# Tuning a nanobody against an MmcQ/YjbR protein

The starting design was a nanobody modelled against an MmcQ/YjbR family DNA-binding protein from Microbacteriaceae, with its second binding loop, CDR2, lying across the target's strands and a helix.

Target sequence: MSVDQDNDVLVTSDGLRARGRLFAFMDGNDLVVALPEARARDLIQRAVGYEFEATGHPGRAWVRIRDRQLWSELAREAHEYVGEPPVGGDS

Starting nanobody: DVQLQASGGGSVQAGGSLRLSCVASQNIFGIKYMGWYRQVPGSQRERVALIYAGATLYAGSVEGRFTISRDNAKNSIYLQMNNLKPEDSAVYYCRALDGPDYWGQGTQVTVSS

Here is the predicted structure of the unmutated complex.
């Protein structure tokens, strides 16, 4: 049995991290998640998510999500996005 | 100072269900992070499920089978465990993080094949 400790969700004062990367946090009453750019644009285009400017994290698209029913799904997508599997794949 | 009391463990055959409860000694309204972890002797404690503000996240191995929930009026969180497998056998611990990190004493789940 092997455990991928680097990919586990870590709770920090800033929010949820995996592999040292912040992927979800609360801003006011909304969840903000890190998603692939194409996914983020799709959510914004459909008016499901709203653009969030995160100046400290270039290369990631942050999306503000106000619909609480979407929070769990999008947090899971964000976790998967920032939590890369190990190269080689056999542990 | 928050004290957490976990209960609801027991023995069950594979495919069965159990519901774990964790009761807090104080009002848990406003606590953003609560979760369930499990540990097999000789291994590190692993995350099973968490609630962050209202978002739920699960370990991949339990996705679709386990459901974490929270009842602020009862100062409790729950873990509904369905379609249990022998590899789910462990001591299950509830956790609340509110600045300080609080852990329950654990409840044993044993799943026989």
């Amino acid at each position: 049995m092997s455990v991928d400790q680097d990919n586990d969700v870590l709770v920090t004062s800033d929010g949820l991290r995996a592999r040292g990367r912040l992927f979800a946090f609360m801003d006011g009453n909304d969840l903000v998640v890190a998603l692939p750019e194409a996914r983020a644009r799709d959510l914004i285009q459909r008016a499901v998510g709203y653009e969030f400017e995160a100046t400290g994290h270039p290369g990631r698209a942050w999306v503000r999500i106000r619909d609480r029913q979407l929070w769990s799904e999008l947090a899971r997508e964000a976790h998967e996005y920032v939590g890369e599997p190990p190269v080689g794949g056999d542990s | 100072d928050v004290q957490l009391q976990a209960s609801g463990g027991g023995s069950v055959q594979a495919g069965g269900s159990l519901r774990l409860s964790c009761v807090a000694s104080q009002n848990i309204f406003g606590i953003k992070y609560m979760g369930w972890y499990r540990q097999v002797p000789g291994s590190q404690r692993e995350r099973v499920a968490l609630i962050y503000a209202g978002a739920t996240l699960y370990a991949g191995s339990v996705e679709g089978r386990f459901t974490i929930s929270r009842d602020n009026a009862k100062n409790s969180i729950y873990l509904q465990m369905n379609n249990l497998k022998p590899e789910d056998s462990a001591v299950y611990y509830c956790r609340a993080l509110d600045g300080p990190d609080y852990w329950g004493q654990g409840t044993q789940v044993t799943v026989s094949s």

Every structure and outcome here is a computer prediction, not a laboratory measurement. Residues are numbered sequentially along each chain, not by an antibody scheme.

In the binder's CDR2, Tyr52 rested against target Leu16, Phe25, Met26 and Leu31, while Ala53 touched target Met26 and Leu50 met target Val9. Along the helix, binder Ala55 sat against Trp71, Thr56 made two hydrogen bonds to Ser72, and Leu57 lay against Ala75 and Arg76, also reaching target Phe23. Binder Tyr33 (CDR1) and Leu97 (CDR3) shared target Val11. Framework Arg47 formed a salt bridge with target Asp8 and touched Val9.

Each candidate was compared with its parent, the best design up to that point.

## 1. p.Tyr33Phe, p.Ala53Leu, p.Ala55Gly and p.Thr56Ser

These four mutations produced far weaker predicted binding. The candidate could not be placed reliably on the target. Contacts with target Val11, Met26, Trp71 and Ser72 were all at stake together, so no single mutation could be blamed.

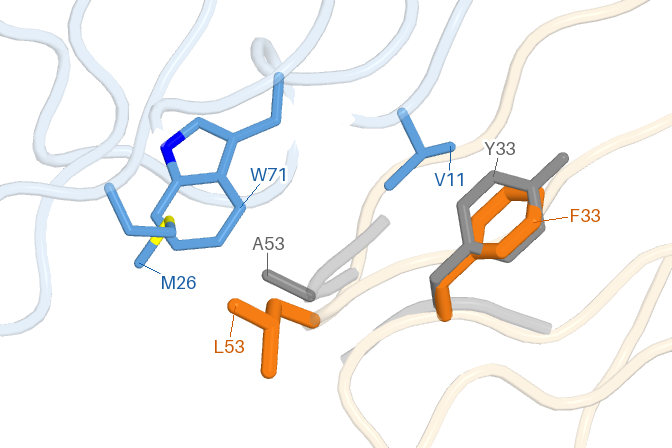
p.Ala53Leu and p.Tyr33Phe laid onto the parent's pose, with old side chains gray, new ones orange and target Val11, Met26 and Trp71 blue. Only one of the repeated predictions is pictured each time, with dashes for its possible hydrogen bonds; the text follows the consensus of the predictions, so the two can differ.

## 2. p.Ala55Phe and p.Thr56Glu

Built from the same parent, this candidate was predicted to be much the weaker binder. It had no dependable pose. A ring beside target Trp71 may have crowded the helix, or a negative charge may have suited target Ser72's surroundings poorly.

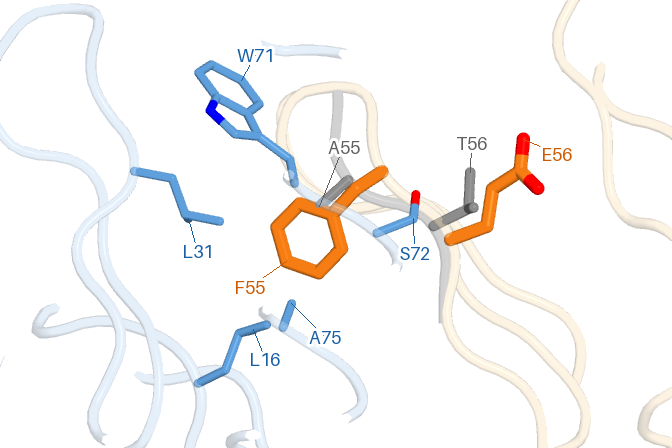
p.Ala55Phe and p.Thr56Glu near target Trp71, Ser72 and Ala75.

## 3. p.Tyr33Ala

With p.Tyr33Ala in CDR1, predicted binding went up. Alanine still touched target Val11, and binder Leu50 now reached that valine too. Removing the bulky ring plausibly let the surfaces fit more closely. This candidate became the parent.

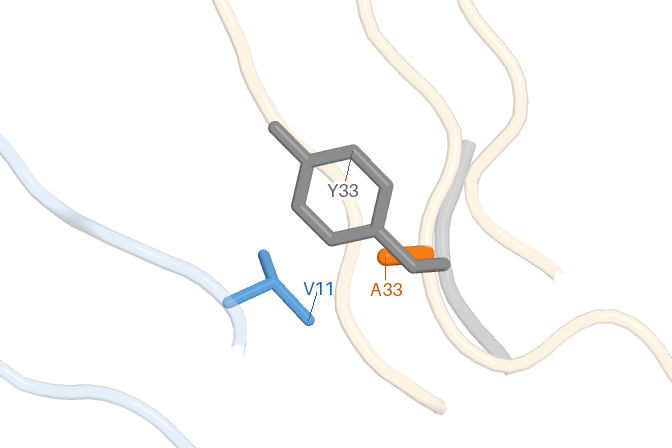
p.Tyr33Ala beside target Val11.

## 4. p.Ala55Leu

What p.Ala55Leu produced was weaker modelled binding. Leucine kept alanine's contact with target Trp71 and added Leu31 and Ala75, while binder Gln44 picked up target Val3 and Asp4. The added contacts did not explain the decline, though the larger side chain may have strained the fit.

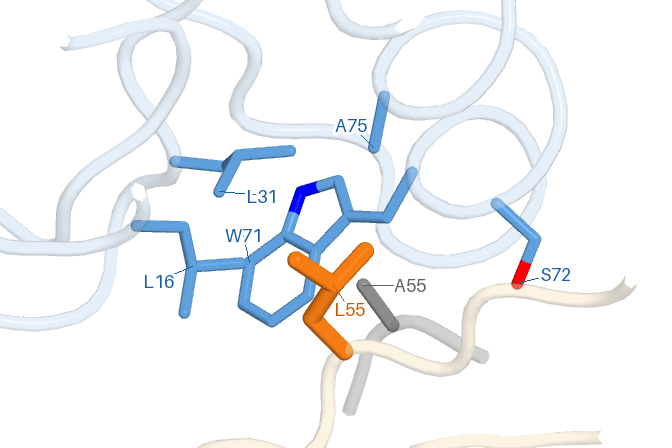
p.Ala55Leu among target Leu31, Trp71 and Ala75.

## 5. p.Ala55Gly

The p.Ala55Gly candidate was computed to bind far more weakly than its parent. No trustworthy pose emerged. Glycine removed the methyl group that had met target Trp71 and probably loosened the loop, either of which could have mattered.

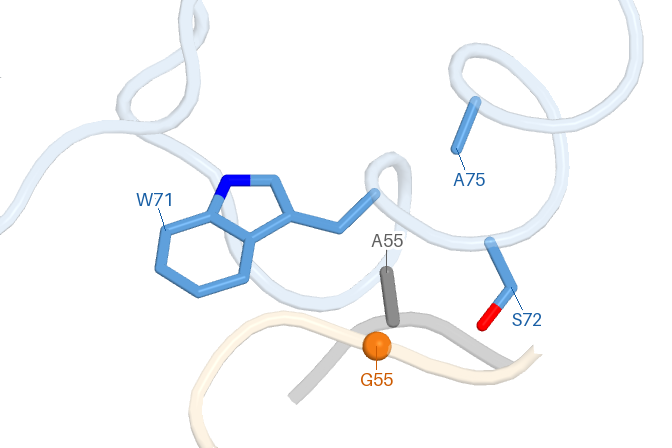
p.Ala55Gly laid onto the parent's pose, near target Trp71, Ser72 and Ala75.

## 6. p.Thr56Ile and p.Leu97Gln

When these two mutations were made, predicted binding rose. Binder Ile56 kept the backbone hydrogen bond to target Ser72 but lost the second bond, suggesting that threonine's hydroxyl was dispensable. In CDR3, the more polar Gln97 touched target Val11 as leucine had. The contacts left the gain unexplained, and neither mutation was tested alone. Both were carried forward.

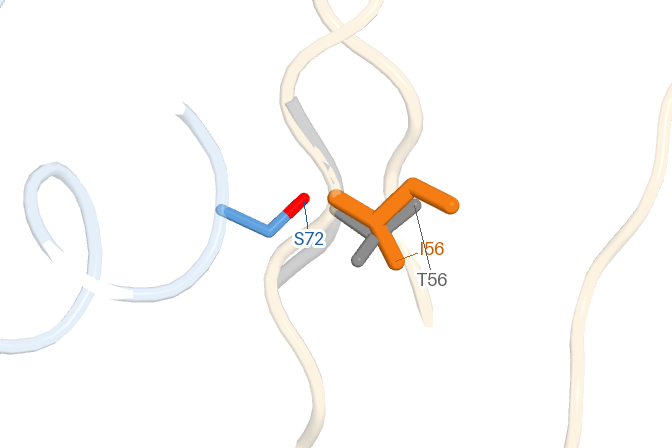
p.Thr56Ile beside target Ser72.

## 7. p.Leu50Lys, p.Tyr52Trp, p.Ala53Arg and p.Ile56Leu

This set of CDR2 mutations produced a steep fall in predicted binding. The candidate's position on the target was uncertain. In the parent, Leu50 and Ala53 had met target Val11 and Met26, so positive charges against those nonpolar residues were a plausible cause, though not an isolated one.

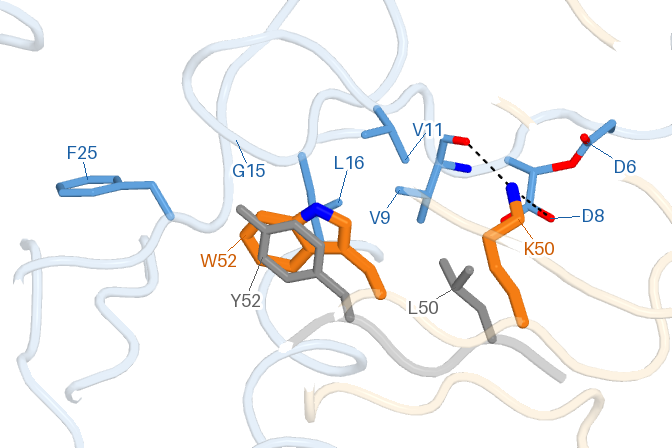
p.Tyr52Trp and p.Leu50Lys near target Val9, Val11 and Leu16.

## 8. p.Ala55Trp and p.Gln97Phe

The candidate carrying these two aromatics was predicted to be by far the weaker binder. Its Trp55 traded target Trp71 for Leu16, Phe23, Ser72 and Ala75, and its Phe97 touched target Thr12 as well as Val11. The pose shifted, costing binder Arg47 its hold on target Asp8 and Val9, and binder Leu57 its contact with Phe23. The extra bulk apparently displaced the nanobody.

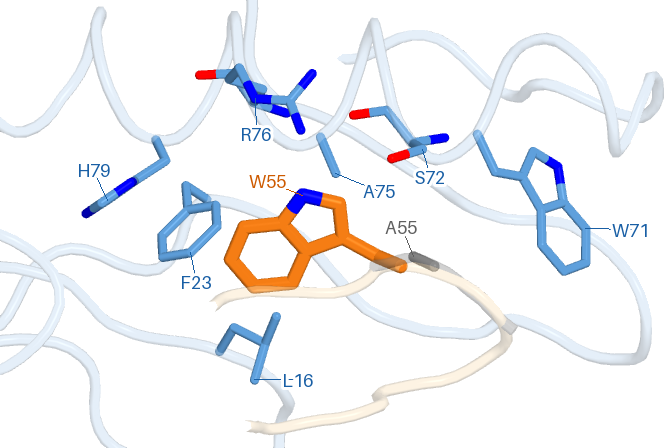
p.Ala55Trp among target Leu16, Phe23, Trp71, Ser72 and Ala75.

## 9. p.Lys32Tyr, p.Ala33Thr, p.Tyr52Lys and p.Ala53Ile

With these four mutations, expected binding dropped sharply. No reliable pose was found. Binder Lys32 had made no lasting contact, but Tyr52 had covered target Val11, Leu16 and Met26. Lysine probably suited that oily patch badly, although the branched side chains at 33 and 53 may also have interfered.

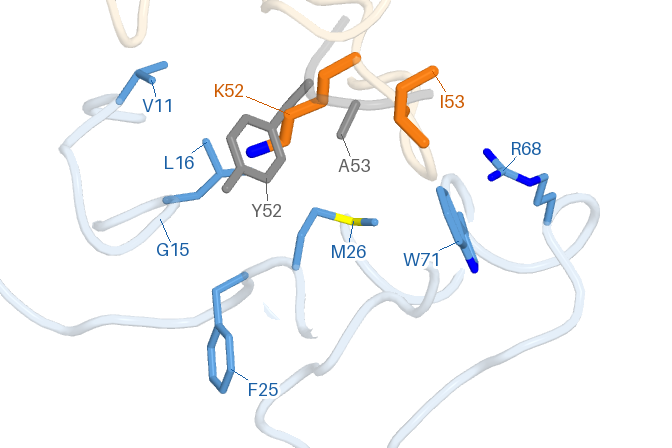
p.Ala53Ile and p.Tyr52Lys laid onto the parent's pose, near target Val11, Leu16 and Met26.

## 10. p.Tyr52Glu

On its own, p.Tyr52Glu produced far weaker predicted binding. The nanobody could no longer be positioned with confidence. A carboxylate is costly to take out of water, and it likely made a poor substitute for a ring against target Val11, Leu16 and Met26.

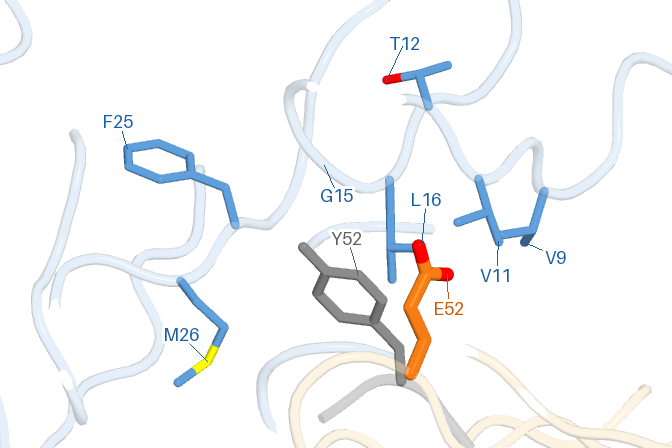
p.Tyr52Glu laid onto the parent's pose, near target Val11, Leu16 and Met26.

## 11. p.Tyr52Asp and p.Ala53Leu

This double mutant was modelled as much weaker than its parent. It too lacked a dependable pose, consistent with the target's strands disfavoring charge at binder position 52. Leucine's added bulk beside target Met26 may have contributed.

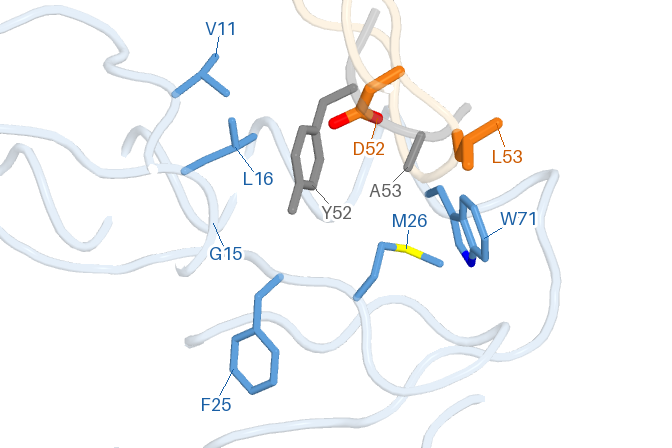
p.Tyr52Asp and p.Ala53Leu laid onto the parent's pose, near target Leu16, Phe25 and Met26.

## 12. p.Leu57Phe

With p.Leu57Phe in CDR2, predicted binding went down steeply. Phenylalanine kept leucine's contacts with target Phe23, Ala75 and Arg76 and added Val9 and Leu16. Those contacts did not account for the loss; perhaps a rigid, flat ring fitted the space less comfortably.

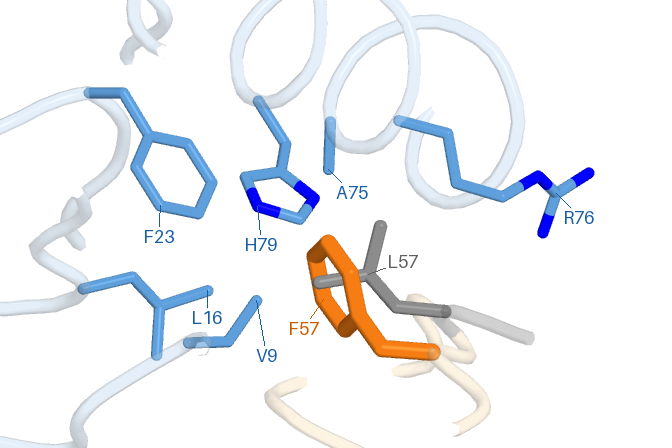
p.Leu57Phe among target Val9, Leu16, Phe23, Ala75 and Arg76.

## 13. p.Phe29Ala, p.Lys32Leu, p.Tyr52Trp and p.Pro100Asn

Together, these mutations produced tighter predicted binding. Binder Trp52 retained target Val11, Leu16 and Met26 and extended over Gly15, Ala24, Phe25 and Leu31, although binder Leu57 let go of Phe23. Binder positions 29, 32 and 100 made no persistent contact before or after.

A larger ring covering more hydrophobic surface was the likeliest explanation, but it was not isolated, and the same tryptophan had fared badly in different company in candidate 7. All four mutations passed into the new parent.

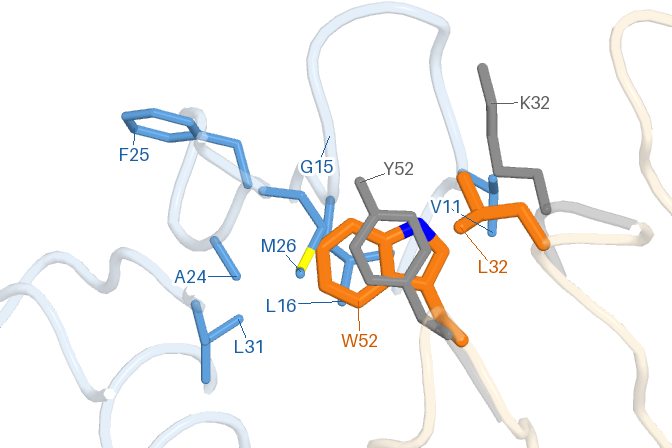
p.Tyr52Trp and p.Lys32Leu with target Val11, Leu16, Phe25, Met26 and Leu31.

## 14. p.Leu50Met, p.Ala53Ser, p.Gly54Ile and p.Leu57Trp

Built from the new parent, this candidate was predicted to be a far weaker binder. Its placement was unresolved. Binder Gly54 had only grazed target Ser72, but may have allowed a turn that isoleucine resisted. Tryptophan could also have crowded target Ala75 and Arg76.

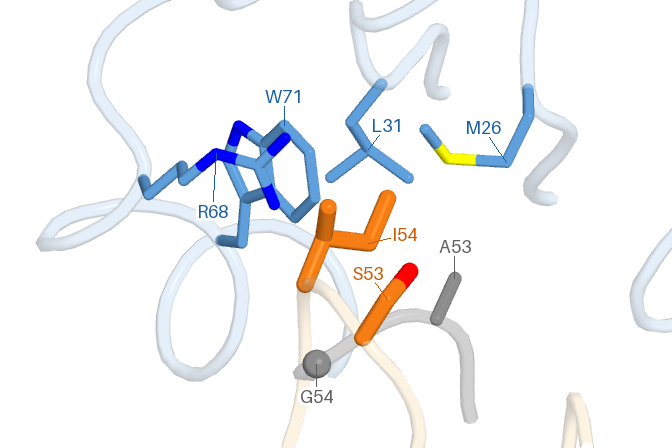
p.Gly54Ile and p.Ala53Ser laid onto the parent's pose, near target Met26, Leu31, Arg68 and Trp71.

## 15. p.Ala55Val

With p.Ala55Val, predicted binding stayed roughly put. Valine kept target Trp71 and added Leu31, the pose shifted, and binder Leu57 regained target Phe23. This modest increase in size seemed tolerable but brought no clear benefit, so Ala55 stayed.

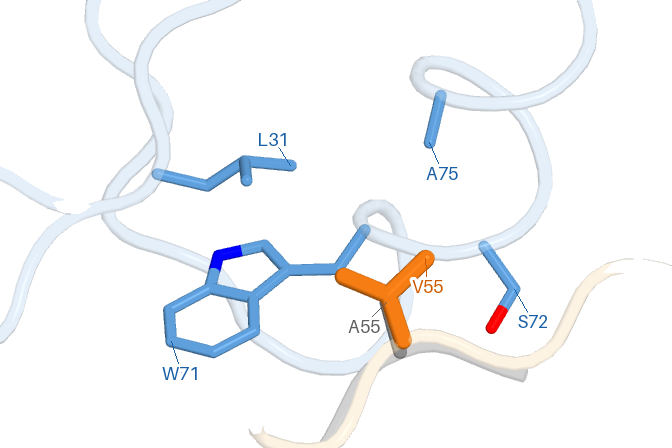
p.Ala55Val beside target Leu31 and Trp71.

## 16. p.Gly54Pro

The result of p.Gly54Pro was far weaker computed binding. Proline rested on target Trp71, whereas glycine had brushed Ser72, but binder Trp52 lost target Val11 and binder Ala53 lost target Met26. Proline's constrained backbone probably reshaped the loop at its neighbors' expense.

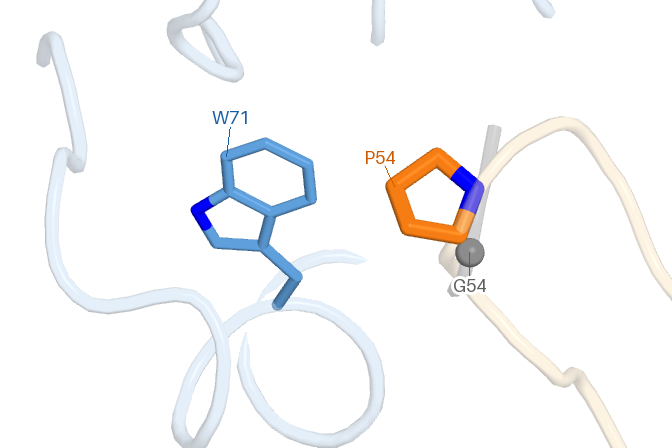
p.Gly54Pro beside target Trp71.

## 17. p.Leu57Tyr

The p.Leu57Tyr candidate was predicted to bind much more weakly than its parent. It yielded no convincing pose. As with phenylalanine, an aromatic ring seemed ill suited to leucine's place against target Ala75 and Arg76.

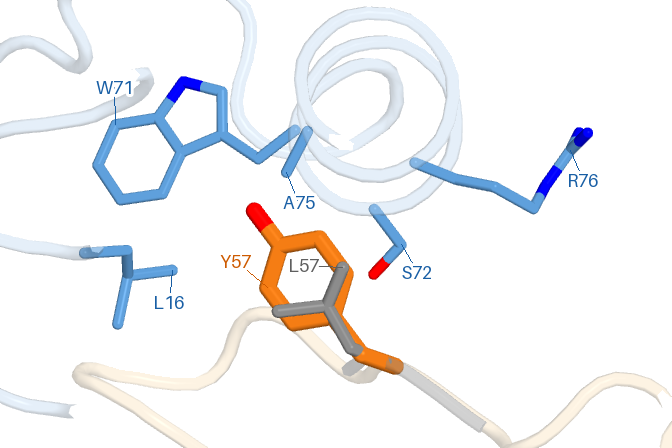
p.Leu57Tyr laid onto the parent's pose, near target Leu16, Ala75 and Arg76.

## 18. p.Leu57Ile

When p.Leu57Ile was made, modelled binding fell a long way. Leucine had sat against target Ala75 and Arg76, whereas isoleucine only skimmed target Val9, Leu16, Phe23, Ala75 and His79. The two side chains are the same size but branch differently, suggesting that shape mattered here.

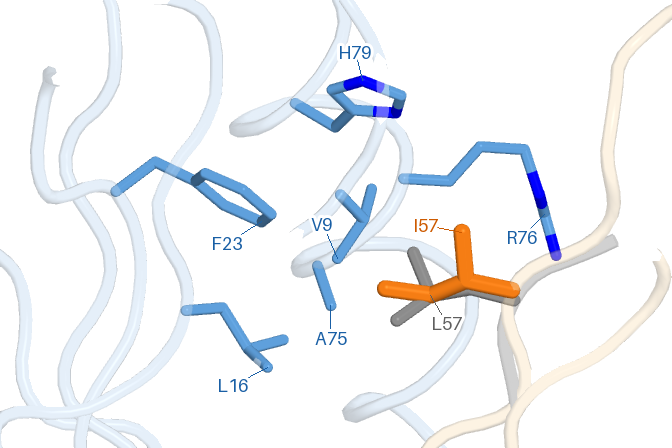
p.Leu57Ile among target Val9, Leu16, Phe23, Ala75, Arg76 and His79.

## The final design

Candidate 13 was the best overall, with a confidently modelled interface and far better predicted binding than the start. It carried p.Phe29Ala, p.Lys32Leu, p.Tyr33Ala, p.Tyr52Trp, p.Thr56Ile, p.Leu97Gln and p.Pro100Asn.

Final sequence: DVQLQASGGGSVQAGGSLRLSCVASQNIAGILAMGWYRQVPGSQRERVALIWAGAILYAGSVEGRFTISRDNAKNSIYLQMNNLKPEDSAVYYCRAQDGNDYWGQGTQVTVSS

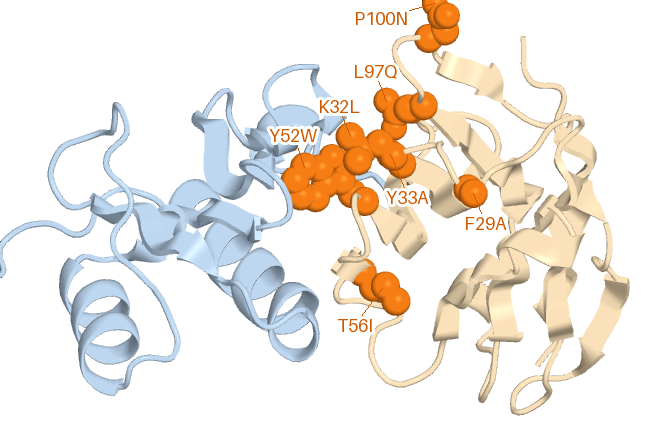
The final complex, with the target pale blue, the binder pale orange and side chains that differ from the start as orange spheres.

## What this target wants

The predictions favor a largely hydrophobic interface carried by CDR2. At binder position 52 they favor a large aromatic over the target's strands, tryptophan in the best design. Near the helix they favor glycine at 54, alanine or valine at 55, and leucine at 57. Position 56 can be isoleucine, which keeps the backbone hydrogen bond to target Ser72.

Around that core, alanine is preferred to tyrosine at binder position 33, sharing target Val11 with Leu50 and Gln97. The best model also keeps binder Ala53 against target Met26 and has two framework salt bridges, Arg47 to target Asp8 and Glu63 to target Arg76.

The predictions argue against charge at 52, proline at 54, glycine or bulky side chains at 55, and aromatic rings or isoleucine at 57. Several candidates touched more of the target yet were predicted to bind worse, so extra contacts alone are a poor guide.